CymR is a bacterial helix-turn-helix transcriptional regulator of cysteine metabolism. The site considered here spanned a proline-rich loop, a pair of strands with their adjoining loops, and neighbouring helices, and the binder was a helical miniprotein of 81 residues. Every structure and binding outcome described here was predicted by computation, and none was measured.

Target sequence: MKVSAKAEYACLALLALAQQGPNAPPLRIRDISEAHGIPERYLVQILLHLKGGGLVVSTRGASGGYQLARPPEDISVREVLTAVDGPDDTTRESPSTDRRAAQILSLLWDRVREAERAVLDQTTVAELVAQATPHEWTI

Starting binder: SDEDDKIVDKVPEMSEEEMQKVVKEIAKSDDSMEFMLRVRRRYGGMPPTSALRQYLKFRRRYRDAWIAERDSYNRRHGYHQ

Modelled complex:
Amino acid sequence: MKVSAKAEYACLALLALAQQGPNAPPLRIRDISEAHGIPERYLVQILLHLKGGGLVVSTRGASGGYQLARPPEDISVREVLTAVDGPDDTTRESPSTDRRAAQILSLLWDRVREAERAVLDQTTVAELVAQATPHEWTI
Amino acid sequence: SDEDDKIVDKVPEMSEEEMQKVVKEIAKSDDSMEFMLRVRRRYGGMPPTSALRQYLKFRRRYRDAWIAERDSYNRRHGYHQ
Repeated sequence: MKVSAKAEYACLALLALAQQGPNAPPLRIRDISEAHGIPERYLVQILLHLKGGGLVVSTRGASGGYQLARPPEDISVREVLTAVDGPDDTTRESPSTDRRAAQILSLLWDRVREAERAVLDQTTVAELVAQATPHEWTI
Repeated sequence: SDEDDKIVDKVPEMSEEEMQKVVKEIAKSDDSMEFMLRVRRRYGGMPPTSALRQYLKFRRRYRDAWIAERDSYNRRHGYHQ
């Protein structure tokens, strides 16, 4: 599996936004950057991608900023990766050979990709927030 | 989705005010995260048919109440999209 640095930072940005909840002010880019050590140079484009994917909203008035578009329980990691890296980055052309051995390996790689997709579809931003809790062992 | 609309008829009806109260309680604690995580873990993201209907109705109403709370906060504090 190959997760871009941009996709990792996008997950961290959503983690910061999810930790706010719905009854809190929007976070500015600097606030998001400082929460999880995300370089600001990535955040401008990441937030545009996340907004285009329906995962965040931008707000104006007062100081403005960003908020989640939906509850973190409704946002899968797969959706985050799609918004940032696109829907078909796993589409690859086979080698020019189409012999039986190459087809067998291709089926194996497809099974690996399907398992990866299932994990990403089943993992929510809310689960990431829960796992980031400092008192995990005391619960 | 069309299937969500067809499935949800069996879930007890909560008023918008009751759902917003649930969202406020969940936002003050990790109970909503724990509830949603339990459902996803128990069913692997795909609960049995009767539980699926209740889960989808709760999730949909929870989502709408969550958004309403965010929008209410923004309105009260001068933020807008």

In the starting model, the binder's fourth helix lay across target residues 22 to 25 and 67 to 74. Its third helix reached target E73 and the stretch from D121 to E127, while its tail ran past target P25, P26, V57 and R60. This design was the first incumbent, the best so far, on which variants were built and against which they were judged.

## Variant 1: position 79

Against the incumbent, Y to R at position 79 was predicted to lose on binding. Binder Y79 had rested against target P25, P26 and A62, and with arginine no reliable bound arrangement emerged. Aromatic rings stack well on prolines, so a flexible, charged chain was probably a poor substitute. The tyrosine stayed.

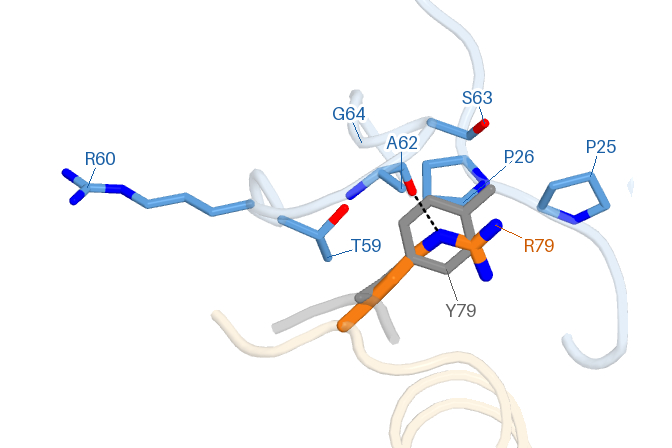
Y to R at binder position 79, with the old side chain gray, the new one orange, and target residues including P25, P26 and A62 blue. Here and below, any dashes link polar atoms that lie close in one sampled model; only those that persist from model to model count as bonds in the text.

## Variant 2: positions 37, 40, 63 and 70

When the binder took on L to M at position 37, R to E at 40, R to Y at 63 and R to K at 70, the predicted result was a large loss of binding. Binder L37 had touched target E127, R40 had hydrogen-bonded to the backbone of target D121, and R63 had lain against target R70 and P71. The binder's own R70 had hydrogen-bonded to the target backbone at L68 and A69. The variant could not be placed with confidence and was dropped, with no single mutation identifiable as the cause.

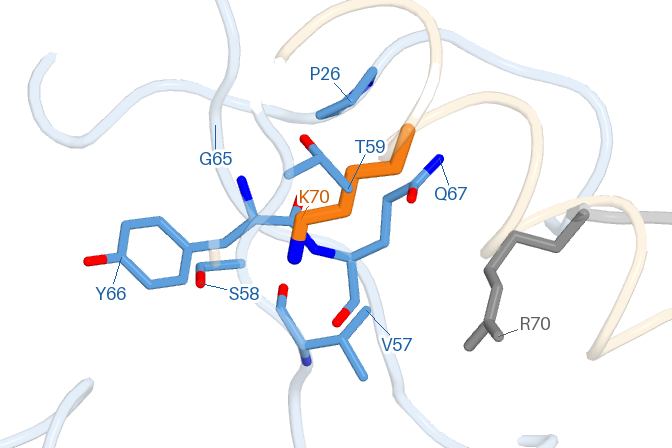
R to K at position 70, overlaid on the incumbent's pose near target V57, Y66 and Q67.

## Variant 3: positions 32, 40, 69 and 79

Grafting S to K at position 32, R to F at 40, E to R at 69 and Y to R at 79 onto the incumbent greatly loosened its predicted grip. Binder S32 had made no lasting contact, but E69 had leaned on target P22 and N23. The mutation at 79 had already been unfavorable alone, and the larger loss suggested that the others added to the damage. Without a dependable complex, there was no telling how.

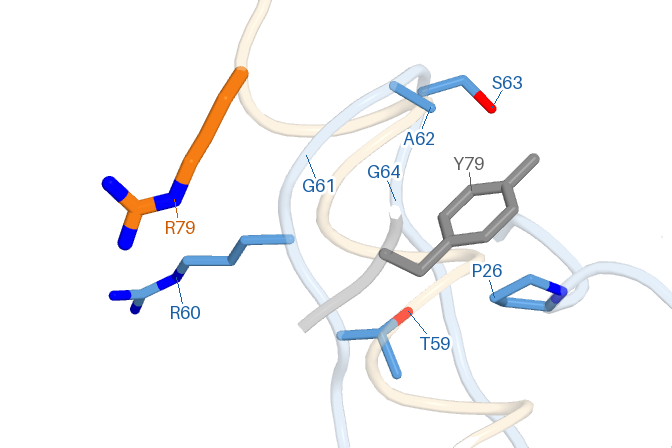
Y to R at position 79, overlaid on the incumbent's pose near target P26, R60 and A62.

## Variant 4: positions 27, 40, 69 and 80

With A to L at position 27, R to A at 40, E to V at 69 and H to Y at 80, the binder was expected to bind far worse. Binder A27 had no steady partner, whereas H80 had paired backbone to backbone with target R60. Alanine could not have reached as far as binder R40, and valine sits poorly in helices, but these remained guesses because the variant found no settled position on the target.

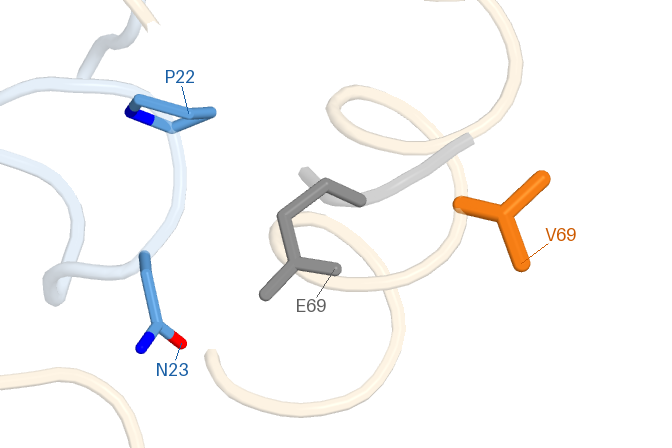
E to V at position 69, overlaid on the incumbent's pose beside target P22 and N23.

## Variant 5: position 66

Against the incumbent, W to L at position 66 lost heavily on predicted binding. Binder W66 had nestled among target P22, L68, R70, P71 and P72, bridging two separate stretches of the target chain. Leucine gave no convincing complex. Since it is also hydrophobic, the likely requirement was the broad, flat face of the indole against the prolines.

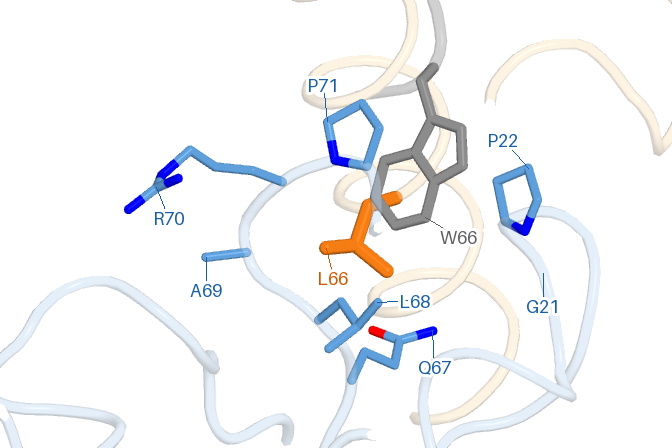
W to L at position 66, overlaid on the incumbent's pose among target P22, L68, R70 and P71.

## Variant 6: positions 66, 70, 76 and 78

When the binder took on W to Y at position 66, R to Y at 70, R to Q at 76 and G to Q at 78, the computed result was a steep loss of binding. Binder R76 had only grazed target N23, and G78 the target loop from R60 to A62. That made the replacement of the closely engaged binder W66 and R70 the more plausible cause, although the mutations came together and the new placement was uncertain.

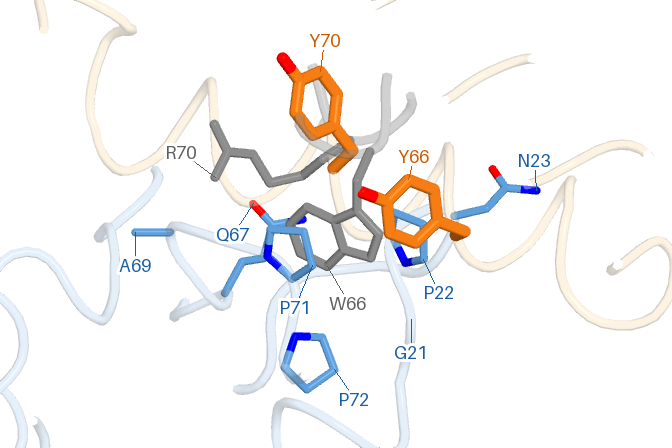
W to Y at position 66 and R to Y at 70, overlaid on the incumbent's pose near target P22, Q67, A69 and P71.

## Variant 7: position 70

Grafting R to I at position 70 onto the incumbent sharply loosened its modelled grip. Binder R70 had lain along target P22 and Q67 while hydrogen-bonding to the backbone of target L68 and A69. An isoleucine side chain is shorter and has nothing to donate to backbone carbonyls, which probably explained why no well-defined complex remained.

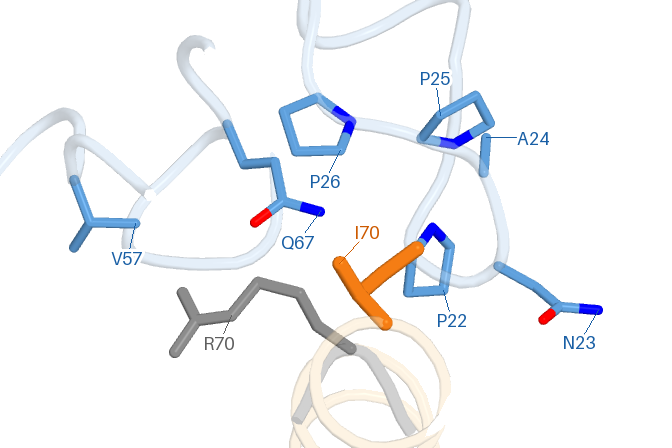
R to I at position 70, overlaid on the incumbent's pose near target P22, V57 and Q67.

## Variant 8: position 62

With Y to H at position 62, the binder was predicted to bind about equally well. Like the tyrosine, histidine sat against target P71 and E73 and hydrogen-bonded to E73, so either polar ring seemed adequate. In the binder's tail, Y79 lost touch with target A62 and H80 stopped packing against target R60, at no evident cost. The tie left the incumbent in place.

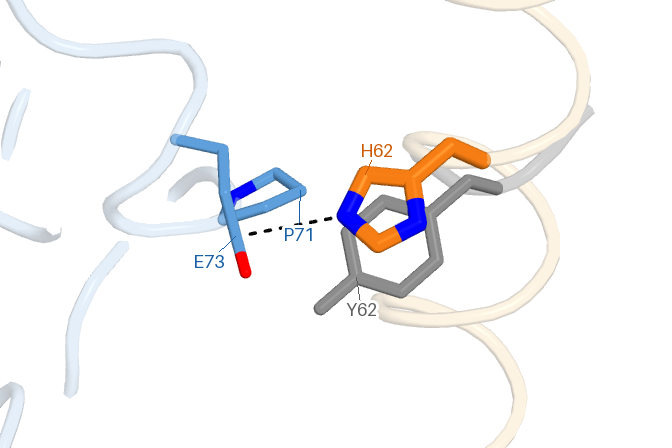
Y to H at position 62, beside target P71 and E73.

## Variant 9: position 40

Against the incumbent, R to N at position 40 roughly tied on predicted binding. The arginine had reached the backbone of target D121 and touched T124, whereas asparagine held no lasting contact. Binder H80 also lost its packing against target R60. R40 was retained, but its contacts appeared dispensable in this background, which argued against blaming their loss for the earlier combined variants.

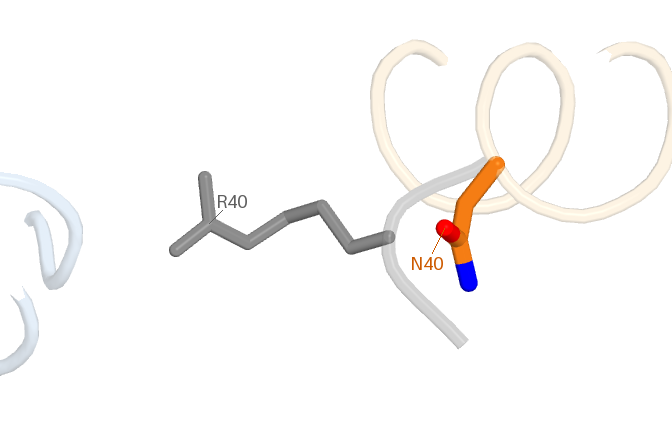
R to N at position 40, with the old binder overlaid on the new pose and no target residue near enough to draw.

## Variant 10: position 69

When the binder took on E to M at position 69, the predicted result was essentially no change in binding. Methionine covered target P22 and N23 just as glutamate had. This suggested that a long side chain lying against that loop mattered more than a negative charge. The starting design remained the incumbent.

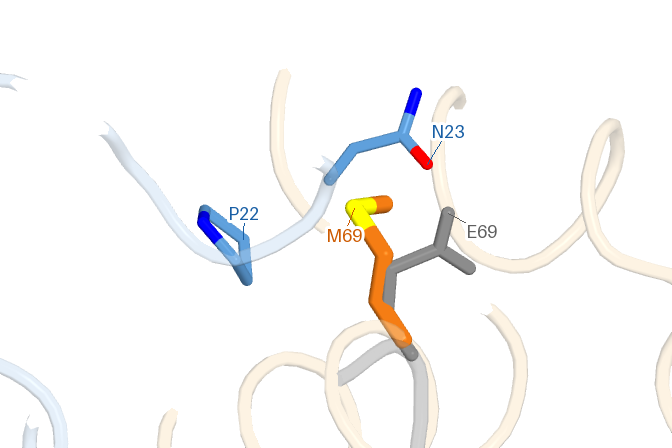
E to M at position 69, beside target P22 and N23.

## Variant 11: position 70

Grafting R to W at position 70 onto the incumbent greatly weakened its computed grip, and no trustworthy bound arrangement was found. Tryptophan offered ample surface, but its rigid ring presumably could not reproduce arginine's hydrogen bonds to the backbone of target L68 and A69. Together with the isoleucine result, this pointed to a need for reach and polar geometry that bulk could not meet.

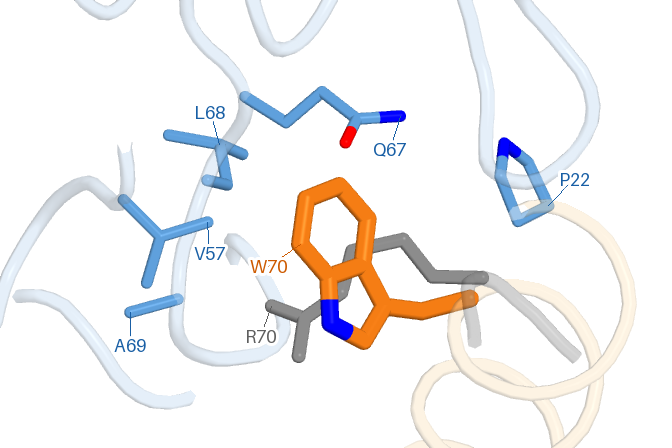
R to W at position 70, near target P22, Q67, L68 and A69.

## Variant 12: positions 36, 37, 66 and 81

With M to N at position 36, L to R at 37, W to L at 66 and Q to T at 81, the binder was expected to bind far worse. Binder M36, L37 and Q81 had touched target E73, E127 and V57, respectively, and the new model was too uncertain to show what replaced those contacts. Leucine at 66 had caused a large loss alone, so the result said little about the other mutations.

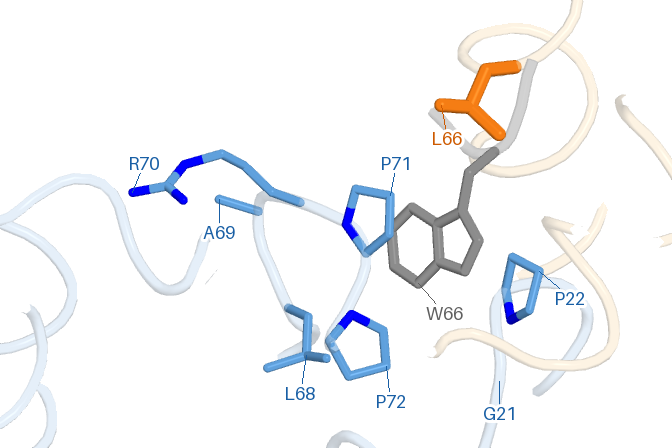
W to L at position 66, overlaid on the incumbent's pose among target P22, L68, P71 and P72.

## Variant 13: position 80

Against the incumbent, H to N at position 80 won on predicted binding by a wide margin. Asparagine kept the main-chain hydrogen bond with target R60 but gave up histidine's packing against it. Farther off, binder M33 gained contact with target P72, and binder R40 formed a salt bridge with target E127.

The local contacts did not explain the gain, since the same packing had vanished in variants 8 and 9 without benefit. Better seating of the third helix was one possibility. This variant became the incumbent.

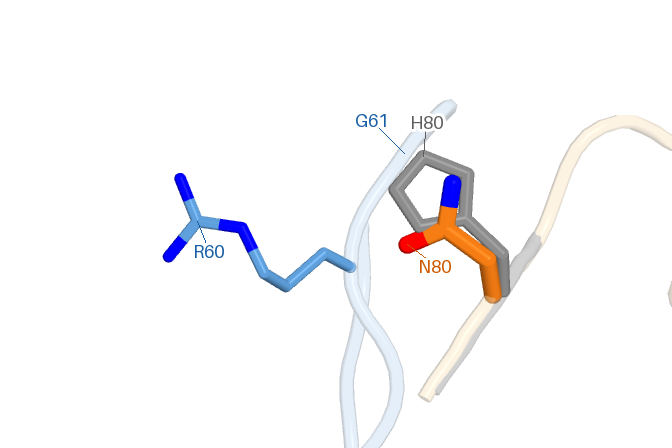
H to N at position 80, beside target R60 and G61.

## Variant 14: positions 13, 27, 40 and 69

When the new incumbent took on E to D at position 13, A to M at 27, R to Y at 40 and E to R at 69, the modelled result was a large loss of binding. Binder E13 had no steady contact, and A27 had merely brushed target P22 and N23. Binder R40, however, had by now engaged target E127 and the Q122 backbone, and binder E69 had hydrogen-bonded to target N23. Disrupting these polar links may have been costly, but there was no reliable complex to inspect, and the set was dropped.

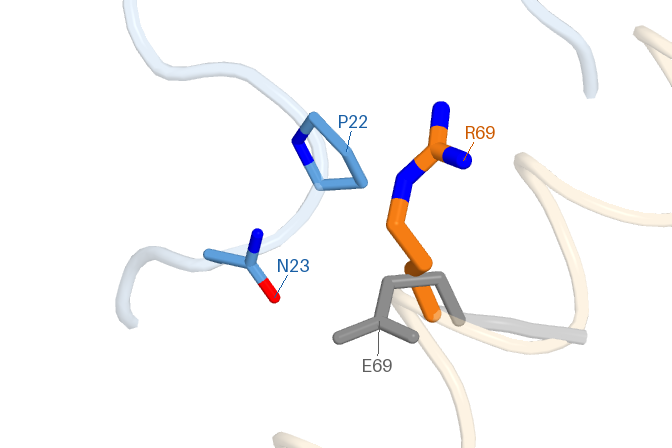
E to R at position 69, near target P22 and N23.

## Variant 15: position 69

Grafting E to R at position 69 alone onto the incumbent severely loosened its predicted grip. Arginine still touched target P22 but lost both the packing and the hydrogen bond with N23. Binder M33 also came away from target P72, A126 and V129. New contacts from binder R40 to the target D121 backbone and from binder Y79 to target S63 evidently did not compensate.

Methionine had kept contact with target N23 and been tolerated, so arginine's positive charge or greater length probably unsettled the fit. The mutation was not kept, and it may also have contributed to the losses in variants 3 and 14.

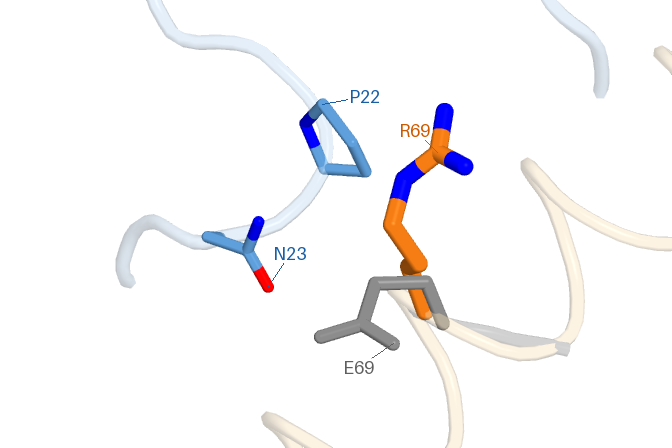
E to R at position 69, with target P22 and N23.

## Variant 16: positions 32, 48, 69 and 80

With S to P at position 32, P to G at 48, E to Q at 69 and N to H at 80, the binder was predicted to bind better. Binder Q69 preserved glutamate's packing against target P22 and N23 and its hydrogen bond to N23, without the charge. Binder P32 only skimmed target P22 and E73, where serine had skimmed E73, and position 48 made no lasting contact before or after. The backbone of binder A27 gained a hydrogen bond to target N23.

No mutation could be credited individually. Histidine returned at 80 with the main-chain bond to target R60 intact, so asparagine was not essential in this background. All four mutations were carried forward.

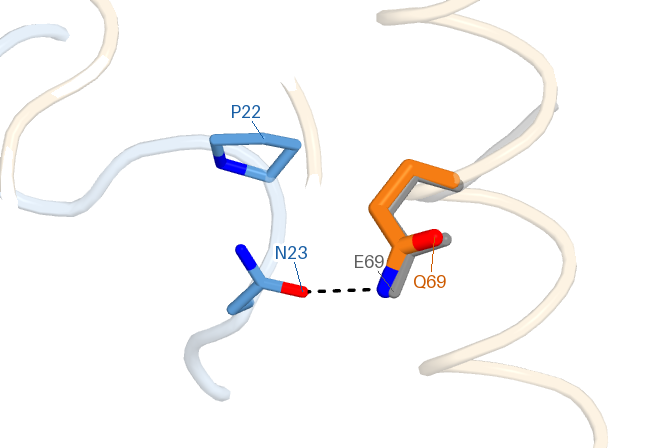
E to Q at position 69, beside target P22 and N23.

## The resulting design

Variant 16 was the best overall, with a confidently modelled interface and far better predicted binding than the start. Its net mutations were S to P at position 32, P to G at 48 and E to Q at 69.

Final binder: SDEDDKIVDKVPEMSEEEMQKVVKEIAKSDDPMEFMLRVRRRYGGMPGTSALRQYLKFRRRYRDAWIAQRDSYNRRHGYHQ

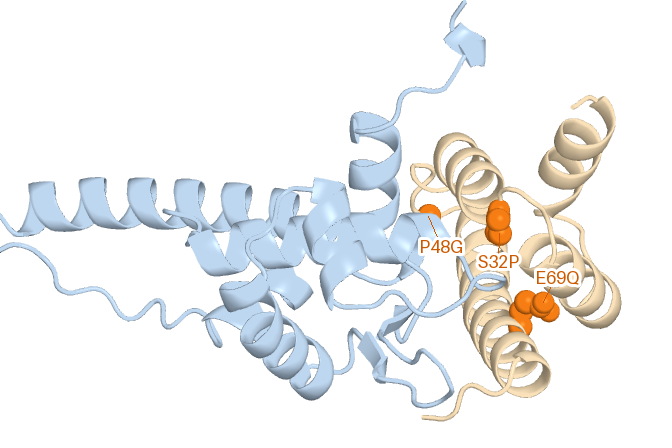
The whole final complex, with the target pale blue, the binder pale orange, and side chains that differ from the start as orange spheres.

## What CymR wanted from a binder

The predictions favored a fourth helix anchored by tryptophan at binder position 66, spread over target P22, P71 and P72, and arginine at 70, hydrogen-bonded to the target backbone at L68 and A69. At binder position 69 they favored a side chain that stayed against both target P22 and N23, as glutamate, methionine and glutamine did. In the tail, they preferred tyrosine at 79 against target P25 and P26, while histidine or asparagine at 80 could supply the backbone pairing with target R60.

Binder position 62 accepted either polar ring tried, and 40 tolerated asparagine in the starting background, although the better designs used arginine there to pair with target E127. Binder M33, M36 and L37 added hydrophobic packing, Y73 covered target N23 to P25, and N74 hydrogen-bonded to target Q67, but none was tested alone. The clearest things to avoid, by these predictions, were shrinking binder W66 to leucine, trading binder R70 for a hydrophobic residue, and placing arginine at 69 or 79 against the target's proline-rich loop.